# Nanobody replacements against a Brassicaceae RNA polymerase subunit

The nanobody covered a surface made up of strands, a neighbouring helix and loops on its target, a DNA-directed RNA polymerase subunit from Brassicaceae. All structures and binding effects here were model predictions, and experiments might show something different.

Target sequence: MFYLSELEHSLRVPPHLLNLPLEDAIKSVLQNVFLDKVLADLGLCVSIYDIKSVEGGFVLPGDGAATYKVGLRIVVFRPFVGEVIAAKFKESDANGLRLTLGFFDDIYVPAPLMPKPNRCEPDPYNRKQMIWVWEYGEPKEDYIVDDACQIKFRVESISYPSVPTERAEDAKPFAPMVVTGNMDDDGLGPVSWWDSYEQVDQEE

Starting nanobody: QVQLVESGGGLVQPRGSLRLSCAASGFFFIIFDMSWYRQAPGKEREMVSTIRFIDDRTNYSDSVKGRFTISRDNAKNTVYLHMNSLKPEDTAVYYCNAKELFSNPWGQGTQVTVSS

Computed backbone of the complex, before any changes:
Amino acid sequence: MFYLSELEHSLRVPPHLLNLPLEDAIKSVLQNVFLDKVLADLGLCVSIYDIKSVEGGFVLPGDGAATYKVGLRIVVFRPFVGEVIAAKFKESDANGLRLTLGFFDDIYVPAPLMPKPNRCEPDPYNRKQMIWVWEYGEPKEDYIVDDACQIKFRVESISYPSVPTERAEDAKPFAPMVVTGNMDDDGLGPVSWWDSYEQVDQEE
Amino acid sequence: QVQLVESGGGLVQPRGSLRLSCAASGFFFIIFDMSWYRQAPGKEREMVSTIRFIDDRTNYSDSVKGRFTISRDNAKNTVYLHMNSLKPEDTAVYYCNAKELFSNPWGQGTQVTVSS
């Protein structure tokens, strides 16, 4: 799920940041360059782990900014199809669930990938949300998707929305990564759904 | 904001056991390296144990190796310190620490007292 990637990057510290301690100026520029960017052949940069080296400080004539060569390690989020991940409830509607890892919120479990049989009904206490219910067991019981517990899903697919195929691509930020999750299998969904299957045998 | 809350401290007899918990809120816990530190009265704060986020590699100080176990539960945003075979010299305030490049928050601490 997470990987360290070691990079070397030339960065420009603009003049308005040159009055800061060098370390702070470099951290600020690195945040703007790498955080929440999808990097080719790596994945989504979710954090900068450390700065290993700083070389240079070259000022080009007429520029006023300093250029540094920086060695760094970044944290890359790169899930794979079939991976089981635990996330928190973020919101729901008639189309499904949206989940969050805190650092990443583009996780969707669409209605066709909810456990079956199911129903979806308006939340009487929150008009913006729907309540999803799994109807399972003998006798049949209602398992409600609780917004207070962790939710396990299997990665069904990963989308990297591409920038336009023409020049506009150069003028726009990277498209985010989007994860489609599946909850329709044993052990998936709210972790509380499975507590009773792992219960202590009270009769022994 | 980022908060770390320790719990599970208390008074325990020698050779006893305790489990410390550190609950994290207000940040994405998963990408932090987590650590336990302790400080006895009149002594410097010392590292007890660390767990790296990327590979769950653990490290222990020599004084606790084999007796203490650090673990993390990412589903609960919680790091644990399982302390076994406790000794009077383990008496200290235990602090939870989280670290990444831009943030290094500390908990308020939980007291562990091992009576003689």
């Amino acid at each position: 799920m997470f990987y360290l990637s070691e990079l070397e990057h030339s960065l420009r510290v603009p003049p308005h940041l040159l009055n800061l301690p060098l370390e702070d100026a470099i951290k600020s520029v690195l945040q703007n360059v790498f955080l929440d960017k999808v990097l080719a052949d790596l994945g989504l940069c979710v954090s900068i782990y450390d700065i290993k080296s700083v070389e240079g400080g070259f000022v080009l004539p007429g520029d006023g900014a300093a250029t540094y060569k920086v060695g760094l390690r970044i944290v890359v989020f790169r899930p794979f199809v079939g991976e089981v991940i635990a996330a928190k409830f973020k919101e729901s509607d008639a189309n499904g669930l949206r989940l969050t890892l805190g650092f990443f919120d583009d996780i969707y479990v669409p209605a066709p990938l909810m456990p079956k049989p199911n129903r979806c009904e308006p939340d009487p206490y929150n008009r913006k949300q729907m309540i999803w219910v799994w109807e399972y067991g003998e006798p049949k019981e209602d398992y409600i998707v609780d917004d207070a517990c962790q939710i396990k899903f299997r990665v069904e697919s990963i989308s990297y929305p591409s920038v336009p195929t023409e020049r506009a691509e150069d003028a726009k930020p990277f498209a985010p990564m989007v994860v489609t999750g599946n909850m329709d299998d044993d052990g998936l969904g709210p972790v509380s759904w499975w507590d009773s299957y792992e219960q202590v045998d009270q009769e022994e | 904001q980022v908060q770390l809350v320790e719990s599970g401290g208390g008074l325990v007899q020698p050779r006893g056991s305790l489990r410390l918990s550190c609950a994290a809120s207000g940040f994405f816990f998963i990408i932090f390296d987590m650590s336990w530190y302790r400080q006895a009265p009149g002594k410097e704060r010392e590292m007890v144990s660390t767990i790296r986020f990327i590979d769950d590699r653990t490290n222990y100080s020599d004084s606790v190796k084999g007796r203490f176990t650090i673990s993390r539960d990412n589903a609960k945003n919680t790091v644990y310190l399982h302390m076994n075979s406790l000794k009077p010299e383990d008496t200290a305030v235990y602090y939870c620490n989280a670290k990444e490049l831009f943030s290094n928050p500390w908990g308020q601490g939980t007291q562990v007292t091992v009576s003689s």

Residues were numbered sequentially along each chain, without an antibody numbering scheme. Every mutant was made from the running best, initially the starting nanobody, and compared with it.

## 1. L101E

With L101E in CDR3, computed binding went down, and the starting design was kept. The leucine had rested against target K27, I48 and I51, whereas the mutant could not be placed reliably on the target. A charged carboxylate was probably a poor match for the isoleucines, despite the nearby lysine.

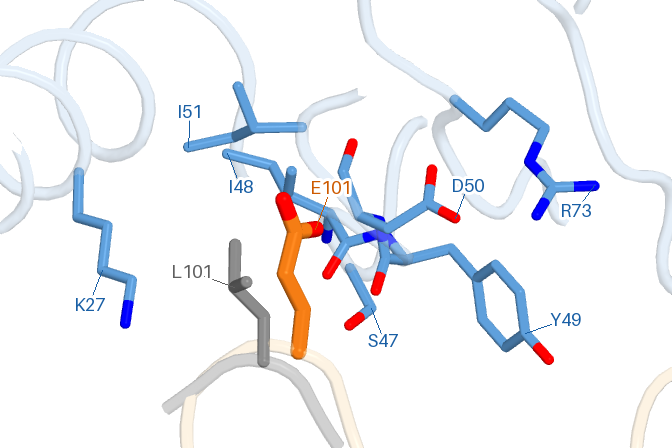
L101E overlaid on the earlier pose near target K27, I48 and I51, with the old side chain gray, the new one orange and target residues blue. These views use one predicted model apiece and draw its polar contacts as dashes; the description keeps to bonds found in a majority of the models.

## 2. F102W

The CDR3 mutant F102W ranked about level with the running best and was not adopted. The phenylalanine had contacted target K27, Q31 and I48, but the larger tryptophan made no consistent contact. The pose shifted, and binder I54 lost touch with target L4. These losses did not explain the unchanged rank.

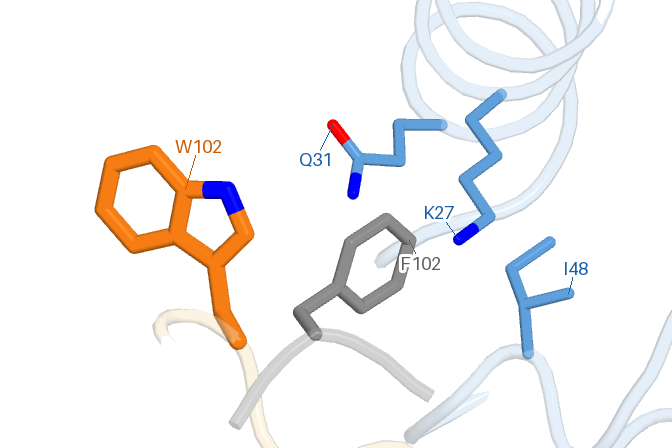
F102W with target K27, Q31 and I48.

## 3. L101F

L101F raised computed binding and became the running best. The phenylalanine kept the leucine's contacts with target K27, I48 and I51 and also reached D50. Its broad ring may have covered more of the nonpolar surface offered by the isoleucines and the lysine's carbon chain.

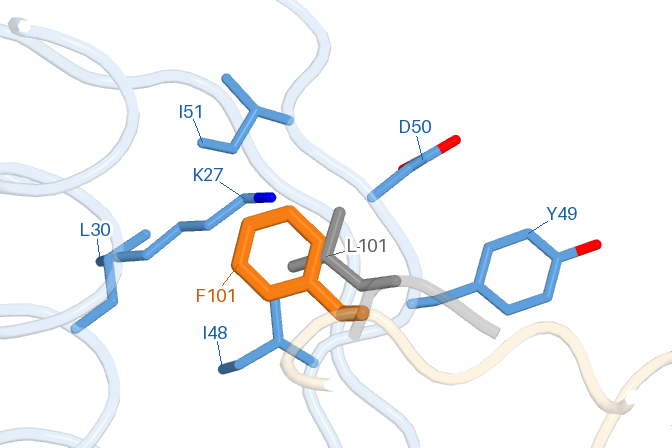
L101F with target K27, I48, D50 and I51.

## 4. F28Y

F28Y in CDR1 left computed binding essentially unchanged and was set aside. The phenylalanine had only grazed the target's L101 and G102, while the tyrosine lay against the target's F2 and F103. Aromatic neighbours generally suit a tyrosine ring, but these new contacts brought no evident gain.

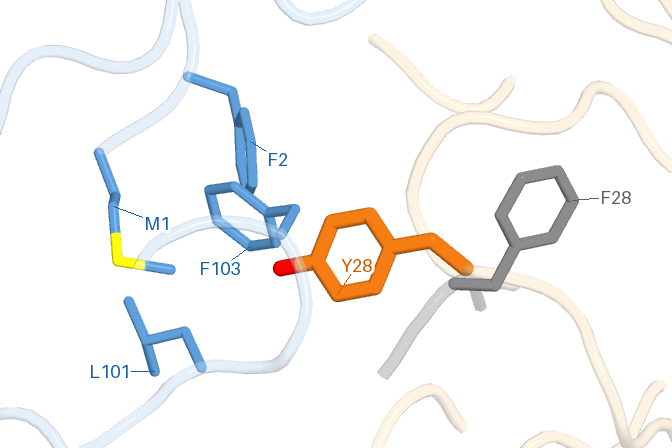
F28Y with target F2, L101 and F103.

## 5. F27S

The CDR1 replacement F27S was expected to hurt greatly and was discarded. Binder F27 had made no lasting contact with the target, yet the serine mutant had no dependable pose. Direct contacts could not account for this. The large ring may have supported the shape of CDR1 in a way that a small polar side chain could not.

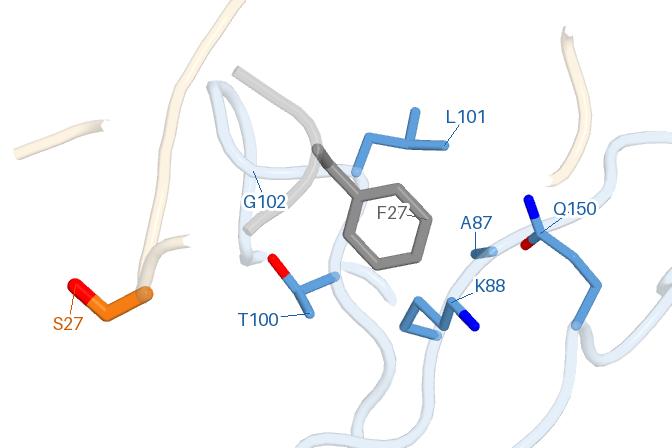
F27S overlaid on the earlier pose near target T100, L101 and G102.

## 6. F32V and D33Y

Together, F32V and D33Y in CDR1 sent computed binding sharply down, and neither was kept. Binder F32 had only brushed target S47, but D33 had both lain against target Y49 and hydrogen-bonded to it. The mutant's position on the target was uncertain. Exchanging a short carboxylate for a bulky ring plausibly disrupted the Y49 pairing, although the replacements were not tested separately.

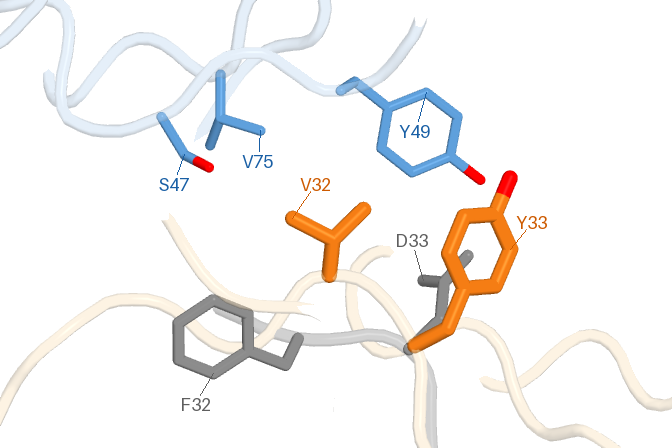
F32V and D33Y overlaid on the earlier pose near target S47, Y49 and V75.

## 7. F27Y

F27Y ranked much the same as the running best, which stayed in place. Unlike the phenylalanine, the tyrosine contacted target G102. Elsewhere, binder E100 gained a hydrogen bond to target S47, while binder D33 lost its packing against Y49. Alongside the serine result, this suggested that position 27 needed a large or aromatic side chain more than a particular target contact.

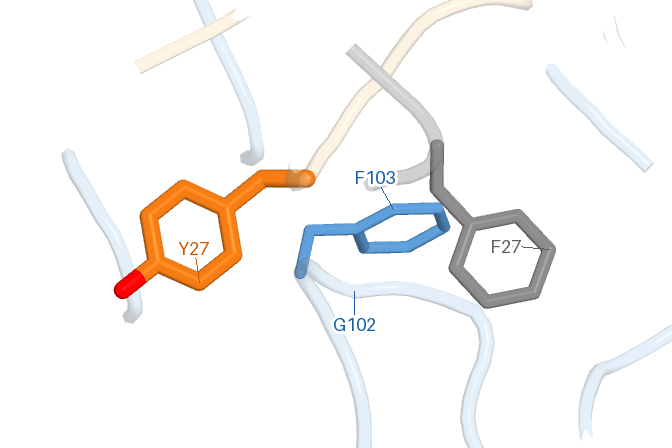
F27Y with target G102 and F103, with the old binder overlaid on the new pose.

## 8. F28M

Computed binding went up with F28M, which joined L101F in the running best. The methionine settled against target F2 and F103, replacing the phenylalanine's marginal contacts, and binder F53 gained a contact with target L4. Tyrosine had reached the same phenylalanines without benefit, so the advantage may have come from how a flexible, nonpolar chain fitted against them.

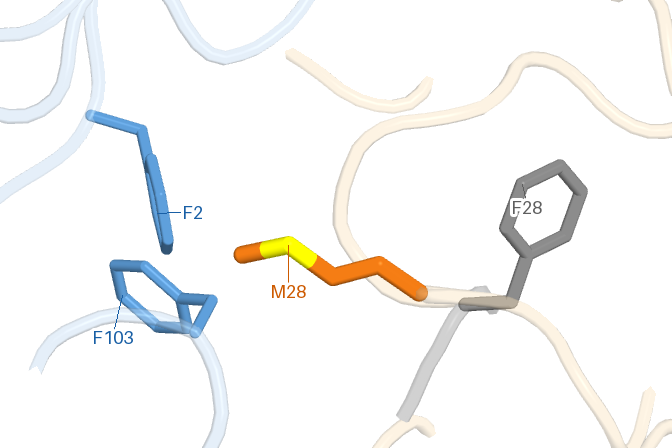
F28M with target F2 and F103.

## 9. D33S and F101M

The mutant carrying D33S and F101M ranked far lower and was dropped. In the running best, binder D33 had hydrogen-bonded to target Y49. Binder F101 had contacted target K27, I48, D50 and I51, with a backbone hydrogen bond to K27. No reliable complex emerged once the carboxylate and the ring were gone, and either loss could have been responsible.

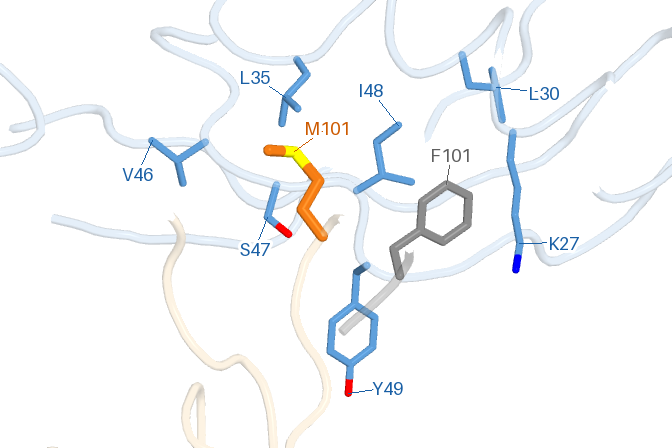
F101M overlaid on the earlier pose near target K27, I48 and Y49.

## 10. F102W

Tried again on the newer running best, F102W was expected neither to help nor to hurt and was not retained. This time the tryptophan kept the phenylalanine's contacts with target K27 and Q31 but lost I48. The helix edge appeared to accept either ring, with no reward for extra bulk.

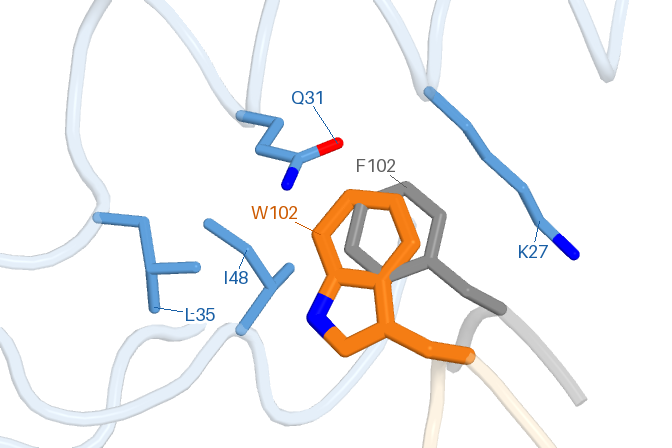
F102W with target K27, Q31, L35 and I48.

## 11. M28D and N104D

Computed binding fell steeply with M28D in CDR1 and N104D in CDR3, so the running best stood. Binder M28 had rested on target F2 and F103, whereas N104 had no persistent target contact. The mutant could not be positioned with confidence. A charge beside those aromatic rings was the more obvious liability, but an effect of N104D could not be excluded.

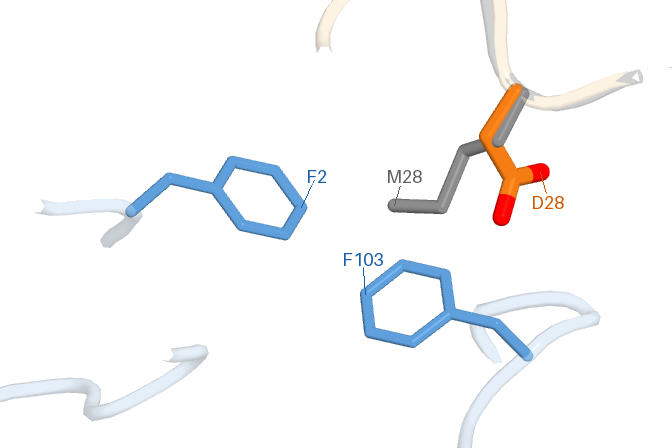
M28D overlaid on the earlier pose near target F2 and F103.

## 12. I31L and F53N

Pairing I31L in CDR1 with F53N in CDR2 was expected to hurt severely, and both were rejected. Binder I31 had contacted target F2, V46 and V75, while F53 had covered L4, Y49 and V75. The mutant's binding arrangement was unresolved. The small, polar asparagine probably suited this hydrophobic strand surface poorly, though leucine's different branching may also have mattered.

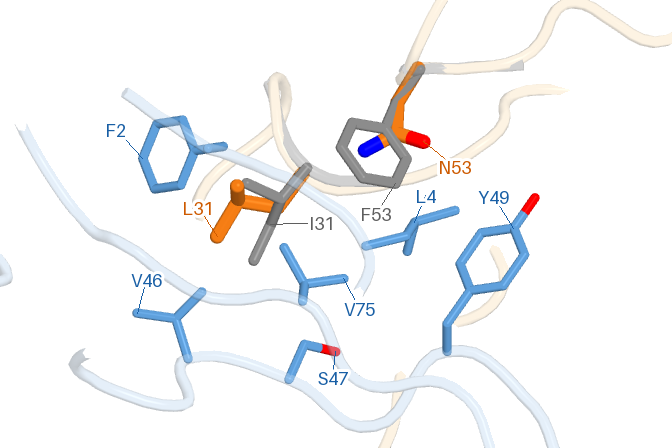
I31L and F53N overlaid on the earlier pose near target F2, L4, V46, Y49 and V75.

## 13. I31Y and F101W

With I31Y and F101W, the design ranked much lower and was not carried forward. Binder I31 had sat against target F2, V46 and V75, and F101 against K27, I48, D50 and I51. The mutant yielded no trustworthy pose. Both side chains had grown, so crowding at either site was a possible cause.

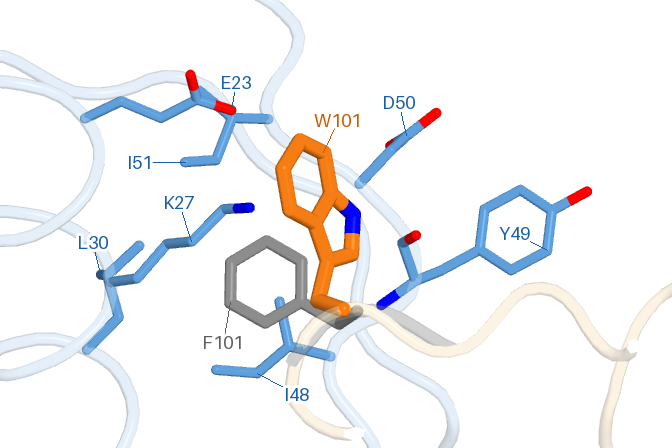
F101W overlaid on the earlier pose near target K27, I48, D50 and I51.

## 14. M34P and F101L

M34P in CDR1 combined with F101L drove computed binding far down, leaving the running best unchanged. Binder M34 had made no regular target contact, F101 had occupied the site around target K27 and I48, and the mutant lacked a credible placement. Leucine at 101 had been workable in the starting design. Suspicion therefore fell on proline, which restricts the backbone and removes a hydrogen-bond donor, though its effect was not isolated.

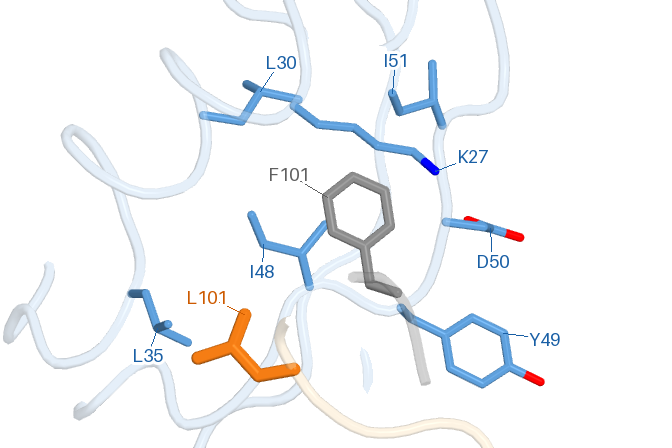
F101L overlaid on the earlier pose near target K27, I48, D50 and I51.

## 15. F32T and R52L

F32T in CDR1 together with R52L in CDR2 ranked higher, and both entered the running best. The threonine lost the phenylalanine's faint contact with target S47, and the leucine merely skimmed target Y49, as the arginine had. These contacts did not explain the gain. Removing a positive charge or easing the packing of the loops might have contributed, but neither replacement could be credited alone.

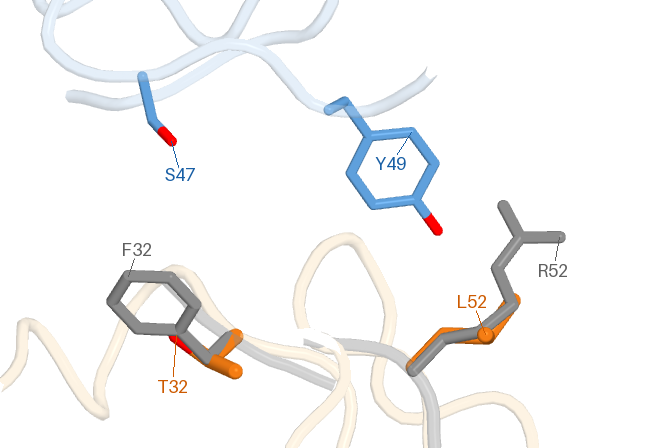
R52L and F32T with target S47 and Y49.

## 16. I54F and F101I

Computed binding went down when I54F in CDR2 was combined with F101I, and the pair was not adopted. Binder I54 had touched target Y3 and L4, but the phenylalanine reached only L4. The isoleucine at 101 preserved the contacts with target K27, I48, D50 and I51, including the backbone hydrogen bond. The decline could have reflected the lost Y3 contact, less complete coverage by the smaller residue at 101, or both.

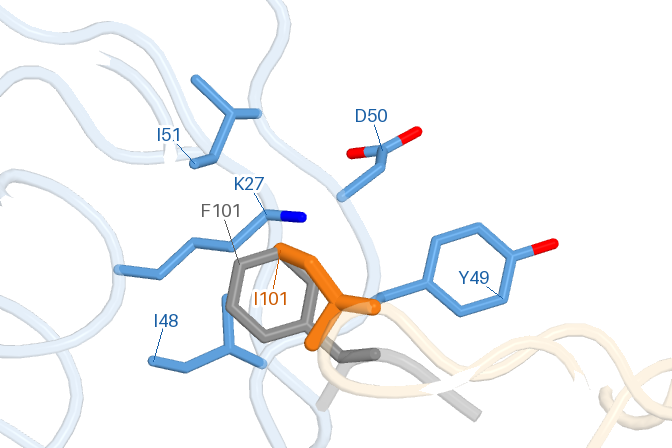
F101I with target K27, I48, D50 and I51.

## The best design and what the target favored

The best design overall carried F28M, F32T, R52L and L101F. It ranked far higher than the start, and its predicted interface was moderately confident.

Final nanobody: QVQLVESGGGLVQPRGSLRLSCAASGFMFIITDMSWYRQAPGKEREMVSTILFIDDRTNYSDSVKGRFTISRDNAKNTVYLHMNSLKPEDTAVYYCNAKEFFSNPWGQGTQVTVSS

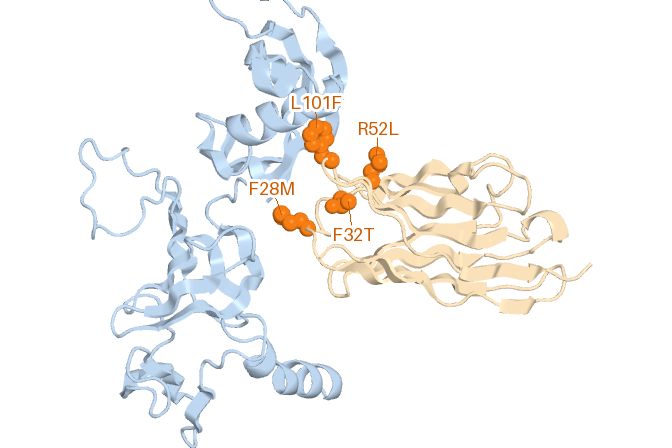
The whole final complex, with the target pale blue, the binder pale orange and the side chains that differ from the start as orange spheres.

The predictions favored nonpolar coverage of the target's strands and adjoining loop. Binder M28 met target F2 and F103, where flexible methionine did better than either aromatic residue tried. Binder I30 and I31 covered target F2, with I31 also reaching V75. Binder F53 lay across target L4, Y49 and V75, and I54 against Y3 and L4. Among these nonpolar contacts, binder D33 supplied a hydrogen bond to target Y49, and both double mutants that replaced it ranked far lower.

Toward the helix, the predictions favored phenylalanine at binder position 101, spanning target K27, I48, D50 and I51. Either phenylalanine or tryptophan served at 102, beside target K27 and Q31. Position 27 of the binder appeared to need a large ring despite making little direct contact, while threonine at 32 and leucine at 52 were favored as a pair.

The clearest choices to avoid were glutamate at binder position 101 and serine at 27. On the weaker evidence of double mutants, the predictions also argued against a charge at 28, a small polar residue at 53, larger rings at 31 and 101, and proline at 34.